Reading an antibody interface on a ferritin-like protein

A lone methionine sits amid the glutamates and aspartates of a helical, strongly acidic surface. This is the site on our target, a ferritin/DPS domain-containing protein from Planctomycetia, and the binder is an antibody Fv. All structures and outcomes here are a model's predictions, and none has been measured.

Target sequence: MSISTSDILNHISAIHTYSLAAYLRWTAPYFAPEQQEERETLDVIIADQERTVDKIGAMIIDMREVVIGGEFPLDYTSYHDLGFDYLLGKLIENETEIIEKVTKCVNALPEDSEFRAVAEEVLGNDKAHLEMLQELQDGAATA

Starting heavy and light chains: VH: QVQLVQSGAEVKKPGASVKVSCKASGYTESVKTINWVRQAPGQGLEWMGLIKFKSGETNYAQKLQGRVTMTTDTSTSTAYMELRSLRSDDTAVYYCARLRISFPSAYWGQGTLVTVSS VL: DIQMTQSPSSLSASVGDRVTITCKASQNIYIRLGWYQQKPGKAPKRLIYSASRLQSGVPSRFSGSGSGTEFTLTISNLQPEDFATYYCQQNYDGTITFGQGTKLEIK

The two are predicted to dock like this:
């Protein structure tokens, strides 16, 4: 037995529960008055990640497994009291890392399972979040 | 505040092309993506595609691939949509718009009627 | 492509009524849904963005709800100016799809 489906689902859940965006919800980064679009973008990402956590958690409970907690990386404590312009770069880095981790989770799930289908939806949502953040950064051209 | 002002109505024959302009004014640095939407008489809204204003990157509706070209001129803050090989069922009002759902700002041009008739 | 299905296609109601328009997505679009009102000869006007956020200047009798695949626009205490065509719009995967529209007519 390598890694169980519930272990993979718990990993996806932890990735989104303890993301940088989730952390910044509690530390309330500074937004300049003209940065309403930036604030709303962060709010959307946070809400989408919460929905992911709720859906995955429900699946784990339906399997009669336990939802396992985690913690934020200690590095995030360095992001207190910073303006959103600086944090945007960090959010892009974090979202890129999330995509890499979730891709590995998707690939570890059985190809024809409903669990892989849900994980692929999560991955698509994470990629959409990266596009939203990149668009804020410079009106950036797609890479 | 951003305003989108489109070029005037056009009458074209089947087989011709039409190029509609959409000039942004006001705080144009916030104009990152322009979408084009058309509406035939008595019909619903049909998305045609988008262009990223600065890079010129496009994403076209699959139905229109090969017939549509979207471009921008950043020096004049203007976007263009060209539709080729016109048919009578291309008769519609053509709109440019900012359609990002996650943002509080939404802008539509006034619309450009394109009539294709023989 | 993500398909957006509105219901009903048309609806008759009286001033003062409460009406509900539903939009279903063919896949999970989270909260990336908007609602538009269009009157004849006019460009559409956005009422709701991010599924439930009211556009500035739009009366509070308009409300949006839902997430995932099913979304609802509710209009309470209908006014004469609310008789129009309503569209939902998704913006999830780099493309945009509109629902086919719902015409709201005075009874």
């Amino acid at each position: 037995m390598s890694i169980s489906t519930s272990d993979i689902l718990n990993h996806i859940s932890a990735i989104h529960t303890y993301s940088l965006a989730a952390y910044l919800r509690w530390t309330a980064p500074y937004f300049a008055p003209e940065q309403q679009e930036e604030r709303e973008t962060l709010d959307v990402i946070i809400a989408d990640q919460e929905r992911t956590v709720d859906k995955i958690g429900a699946m784990i409970i339906d399997m009669r497994e336990v939802v396992i907690g985690g913690e934020f990386p200690l590095d995030y404590t360095s992001y207190h009291d910073l303006g959103f312009d600086y944090l945007l770069g960090k959010l892009i880095e974090n979202e890129t890392e999330i995509i890499e981790k979730v891709t590995k989770c998707v690939n570890a799930l059985p190809e024809d399972s409903e669990f892989r289908a849900v994980a692929e939806e999560v991955l698509g949502n994470d990629k959409a979040h990266l596009e939203m953040l990149q668009e804020l950064q410079d009106g950036a051209a797609t890479a | 505040q951003v305003q989108l002002v489109q070029s005037g109505a056009e009458v074209k024959k089947p087989g011709a092309s039409v190029k509609v302009s959409c000039k942004a004014s006001g705080y144009t640095e916030s104009v990152k993506t322009i979408n084009w939407v058309r509406q035939a008489p008595g019909q619903g809204l049909e998305w045609m595609g988008l262009i990223k204003f600065k890079s010129g990157e496009t994403n076209y509706a699959q139905k229109l691939q090969g017939r549509v070209t979207m471009t921008t001129d950043t020096s004049t803050s203007t976007a263009y949509m060209e539709l080729r090989s016109l048919r009578s069922d291309d008769t519609a009002v053509y709109y440019c718009a900012r359609l990002r759902i996650s943002f509080p700002s939404a802008y539509w041009g006034q619309g450009t009627l394109v009539t294709v008739s023989s | 492509d993500i398909q957006m299905t509105q219901s009903p296609s048309s609806l008759s109601a009286s001033v003062g009524d409460r009406v509900t328009i539903t939009c279903k997505a063919s896949q999970n679009i989270y909260i990336r849904l908007g609602w538009y009102q269009q009157k004849p000869g006019k460009a559409p006007k956005r009422l709701i963005y991010s599924a439930s956020r009211l556009q500035s200047g739009v009366p509070s009798r308009f409300s949006g709800s839902g997430s995932g695949t099913e979304f609802t626009l509710t209009i309470s205490n209908l006014q004469p100016e609310d008789f129009a065509t309503y569209y939902c719009q998704q913006n999830y995967d780099g493309t945009i799809t509109f629902g086919q529209g719902t015409k709201l007519e005075i009874k």

Numbering runs sequentially along each chain, without an antibody scheme. The methionine is target M132. At the start, heavy R98 and R100 form salt bridges with target E37 and E135, while light R32 and R53 pair with target D48 and E40. Each variant is compared with the parent, meaning the best design so far.

Q: What is the predicted binding outcome of heavy P104S?

A: No meaningful shift. In CDR-H3, the proline rests against target Q36 and E40, whereas the serine only grazes E40. The binder moves, and heavy R100 gains a salt bridge to target E37 while heavy T33 loses its hydrogen bond to target E135. Gains and losses may cancel, and the parent stays.

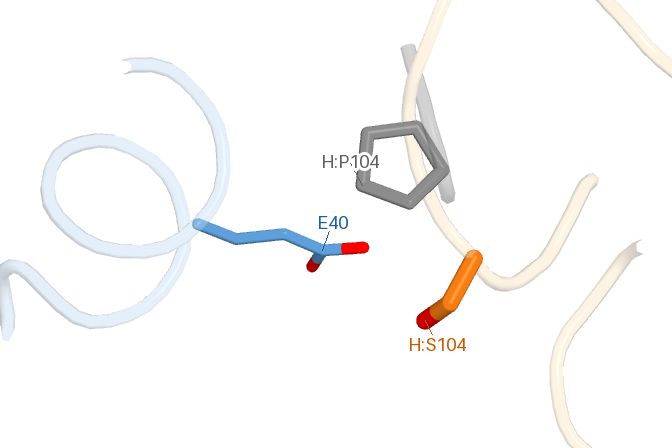
Heavy P104S near target E40, with the old binder overlaid on the new pose, the old side chain gray, the new one orange and target residues blue. Dashes in these pictures mark polar contacts in a single prediction; the discussion ignores those that don't recur across predictions.

Q: Does predicted binding survive light N28Y intact?

A: Yes, about intact. The CDR-L1 asparagine just brushes target E121, while the larger tyrosine lies against target G124 and hydrogen-bonds to N125. Light R32 gains a salt bridge to target E135, but heavy T33 loses its bond there and light D93 approaches the like-charged target E131. With no net gain, the change is dropped.

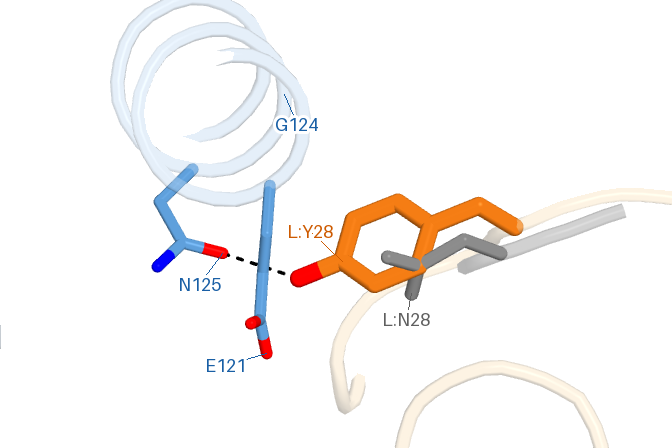
Light N28Y with target E121, G124 and N125, the old binder overlaid on the new pose.

Q: Is the variant with heavy S102N and F103I predicted to bind more strongly?

A: Yes, it appears to bind more strongly. In CDR-H3, S102 only skims target E40, V44 and M132, whereas N102 settles against M132. I103 keeps the phenylalanine's contact with target E37 but gives up L136, and heavy K32 leaves target G139. The pair may fit the helices better, though neither change can be credited alone. Both pass into the new parent.

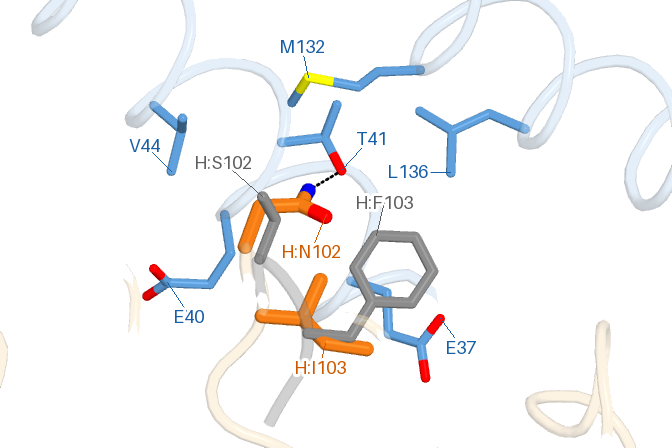
Heavy S102N and F103I among target E37, E40, T41, V44, M132 and L136.

Q: Is the light R32G variant predicted to bind worse than the parent?

A: No, it is about equivalent. In this parent, the CDR-L1 arginine has only glancing contact with target A128, E131 and M132, so there is probably little to lose. Glycine makes no lasting contact, while heavy S105 gains hydrogen bonding to target E40. The parent keeps its arginine.

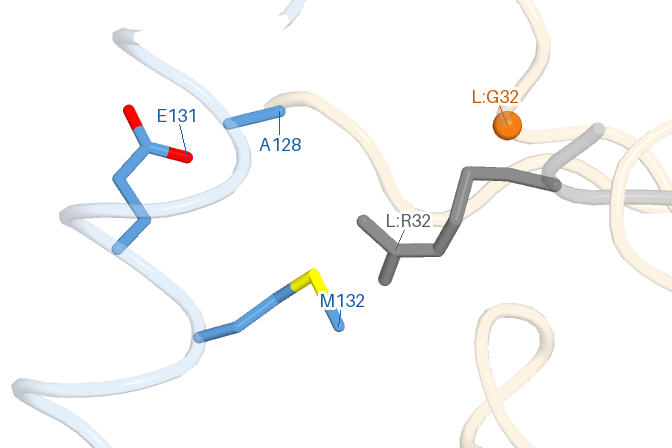
Light R32G near target A128, E131 and M132.

Q: Could you tell me whether heavy R98D makes this a weaker binder in the model?

A: Yes, a weaker binder. The CDR-H3 arginine forms salt bridges with target E37 and E135. With aspartate, the model cannot place the binder reliably, plausibly because a negative charge now faces those glutamates. R98 stays.

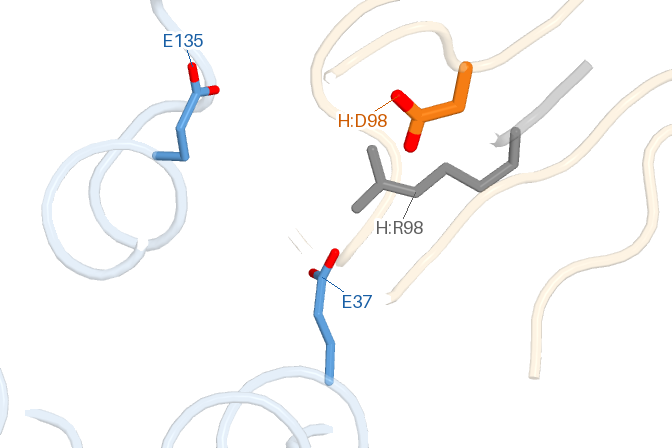
Heavy R98D with target E37 and E135.

Q: How would you characterise the predicted outcome of heavy I103K?

A: Severely impaired binding. Isoleucine lies against target E37, and the lysine variant has no dependable pose. A positive charge looks attractive beside a glutamate, but glutamate also has a short hydrocarbon stem, and this position may need nonpolar contact with it. The change is rejected.

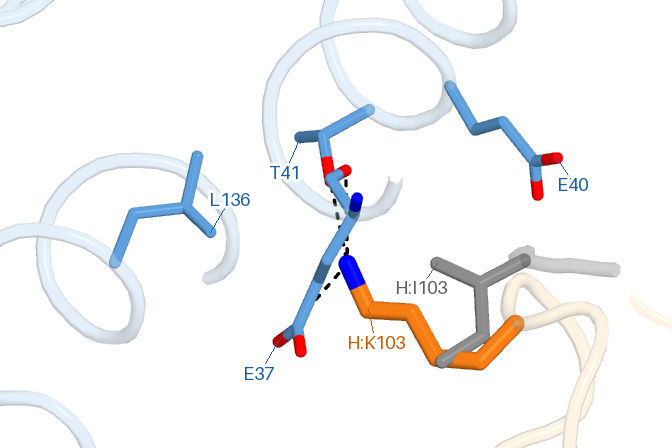
Heavy I103K among target E37, E40, T41 and L136.

Q: What is the predicted binding outcome of heavy I103H?

A: A large reduction. Histidine also replaces the isoleucine beside target E37 and leaves the binder's placement uncertain. Phenylalanine is accommodated here in the starting design, so polarity is a likelier problem than ring shape, which fits the lysine result too. I103 stays.

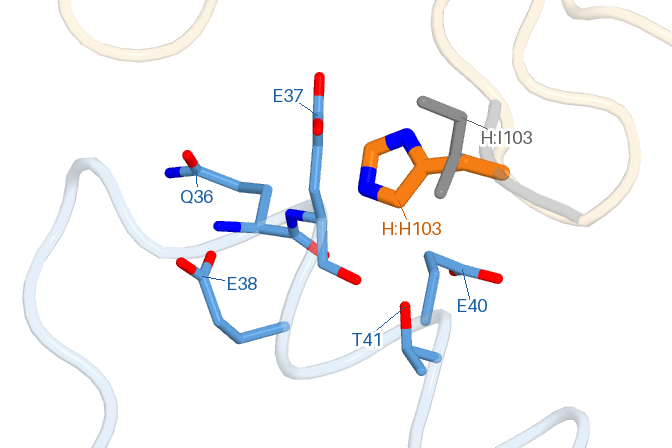
Heavy I103H overlaid on the parent's pose, near target Q36, E37, E38, E40 and T41.

Q: Does predicted binding survive heavy P104S intact, now that the parent has N102 and I103?

A: Yes, and it improves greatly. Proline merely leans on target E40, whereas serine hydrogen-bonds to it through both backbone and side chain. Serine offers a backbone NH and a hydroxyl, which proline lacks and a carboxylate can accept. Light R32 also regains its salt bridge to target D48 and hydrogen bond to N125, and heavy K32 returns to target G139.

The same change is neutral in the starting design, so the altered neighbours probably position the serine to reach E40. This variant becomes the parent.

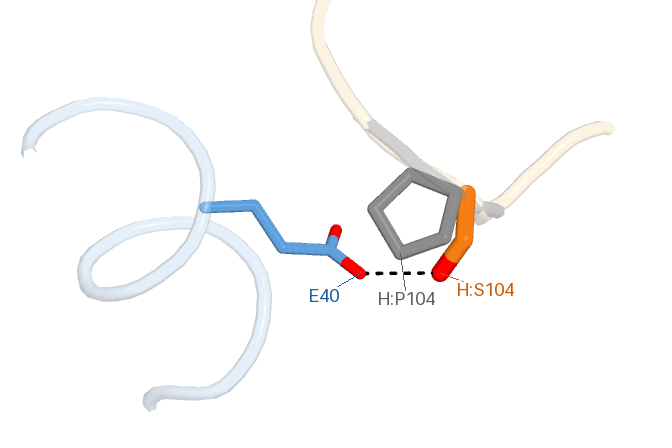
Heavy P104S beside target E40.

Q: Is the heavy R100P variant predicted to bind more strongly?

A: No, it appears to bind far more weakly. This CDR-H3 arginine forms salt bridges with target E131 and E135, and with proline no trustworthy pose emerges. Proline removes the charge and constrains the backbone, and either could be responsible. R100 stays.

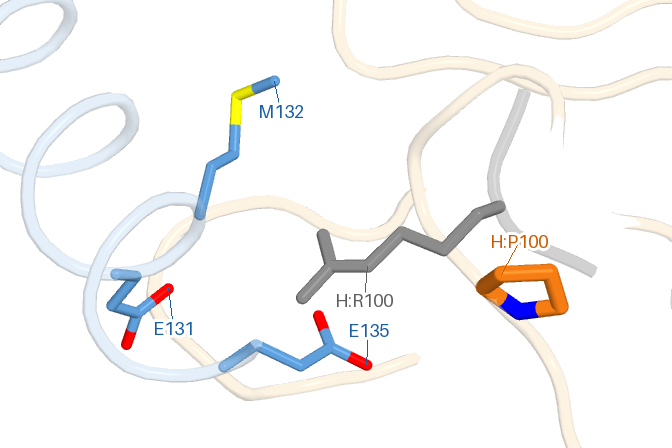
Heavy R100P with target E131, M132 and E135.

Q: Is the variant with heavy E29Y and light N91G predicted to bind worse than the parent?

A: Yes, it is worse. Neither position, in CDR-H1 and CDR-L3 respectively, holds a contact with the target before or after. Yet the binder shifts: heavy R100 trades target E131 for E37, heavy N102 loses its hydrogen bond to target T41 and its contact with V44, and light R53 nears the like-charged target R51. The effect seems indirect, and this variant cannot apportion it. Neither change is kept.

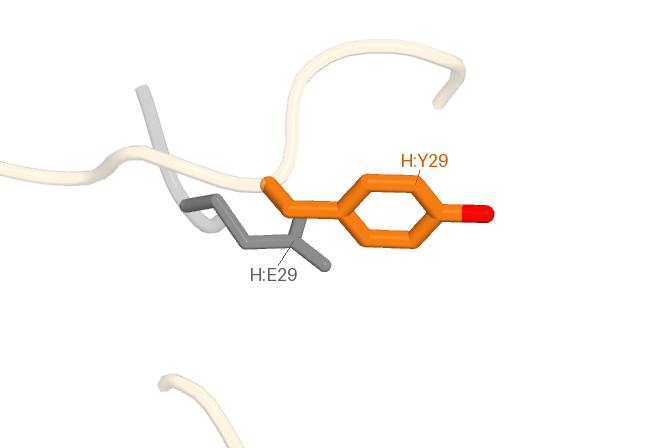
Heavy E29Y, with no target residue close enough to draw.

Q: Might you tell me whether heavy E29Y alone makes this a weaker binder in the model?

A: Yes, a much weaker binder. The glutamate has no stable contact, and the tyrosine only brushes target E34. Again the binder moves, heavy R100 trades target E131 for E37, and heavy N102 leaves target T41 and V44. The tyrosine is thus enough to cause this rearrangement, although its own contacts do not explain why. E29 stays.

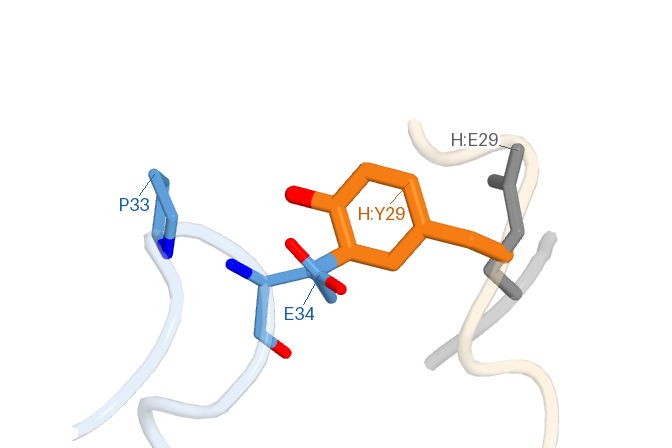
Heavy E29Y near target P33 and E34.

Q: How would you characterise the predicted outcome of light Y30H?

A: Greatly impaired binding. The CDR-L1 tyrosine lies against target D48 and N125, while histidine rests on G124 instead. Heavy R100 gains hydrogen bonds but loses target E131, heavy N102 loses its bond to target T41, and light D93 approaches the like-charged E131. The smaller ring may be unable to span the tyrosine's site. Y30 stays.

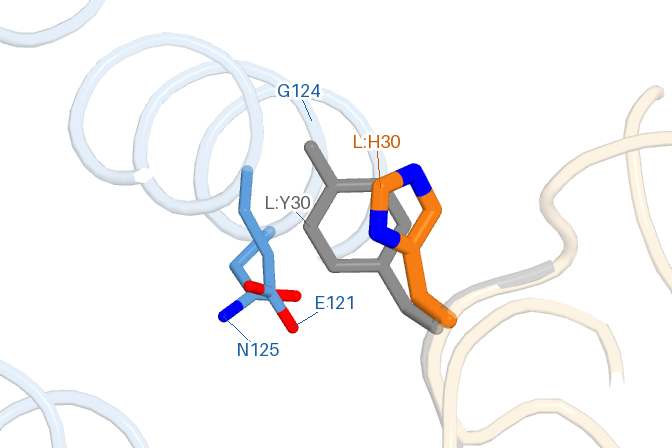
Light Y30H with target E121, G124 and N125, the old binder overlaid on the new pose.

Q: What is the predicted binding outcome of heavy E29Y with light I31N?

A: A reduction. The tyrosine now lies against target E37, while in CDR-L1 the asparagine gives up isoleucine's contact with target R51. Light R53 gains a salt bridge to target D48, but the binder shifts and heavy R100 and N102 lose the same partners as before. That recurring pattern points toward E29Y, leaving the role of I31N uncertain. Both are dropped.

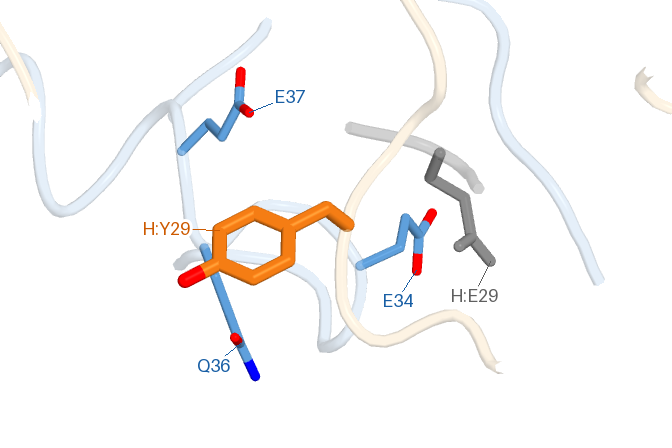
Heavy E29Y with target E34, Q36 and E37, the old binder overlaid on the new pose.

Q: Does predicted binding survive heavy F53P with light Y30N intact?

A: No, it weakens sharply. In CDR-H2, the phenylalanine skims target D138, and proline only skims D138 and G139. Light N30 loses the tyrosine's hold on target D48 and N125. The binder shifts, separating heavy K32, T33 and R100 from target L136, E135 and E131, respectively. Losing the tyrosine is a plausible cause, given the histidine result, but the proline may contribute. The parent stays.

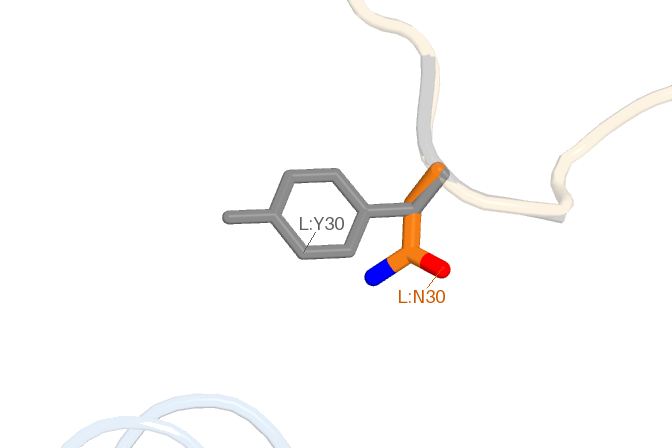
Light Y30N, with the old binder overlaid on the new pose and no target residue close enough to draw.

The best design overall carries heavy S102N, F103I and P104S, with the light chain unchanged. It is predicted to bind far better than the start, with moderate confidence in the modelled interface.

Final sequences: VH: QVQLVQSGAEVKKPGASVKVSCKASGYTESVKTINWVRQAPGQGLEWMGLIKFKSGETNYAQKLQGRVTMTTDTSTSTAYMELRSLRSDDTAVYYCARLRINISSAYWGQGTLVTVSS VL: DIQMTQSPSSLSASVGDRVTITCKASQNIYIRLGWYQQKPGKAPKRLIYSASRLQSGVPSRFSGSGSGTEFTLTISNLQPEDFATYYCQQNYDGTITFGQGTKLEIK

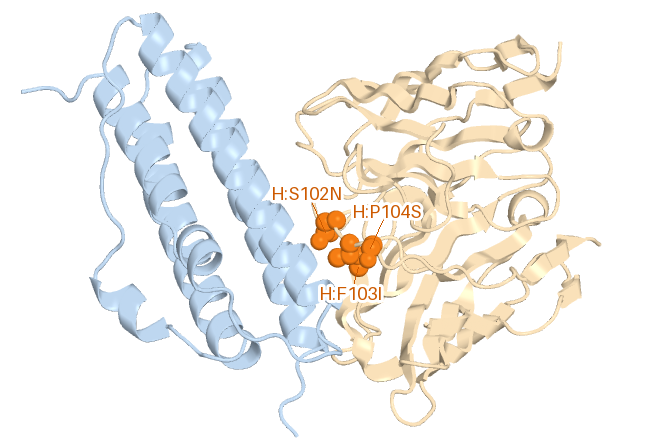
The final complex, with the target pale blue, the binder pale orange and side chains that differ from the start as orange spheres.

The predictions favor a CDR-H3 that combines charge with close fit. Arginines at heavy 98 and 100 engage target E37, E131 and E135. Asparagine at heavy 102 reaches target T41, V44 and M132, a nonpolar side chain at heavy 103 lies against E37 and E40, and serine at heavy 104 donates hydrogen bonds to E40 in the company of those neighbours. On the light chain, they favor tyrosine at 30 against target D48 and N125.

They disfavor an acid at heavy 98, proline at heavy 100, lysine or histidine at heavy 103, and smaller polar replacements for light Y30. Tyrosine at heavy 29 also fares poorly, although the original glutamate makes no steady contact. Acidic as this target is, the predictions favor positive charge at particular positions, with nonpolar contact and well-placed hydrogen bonds alongside.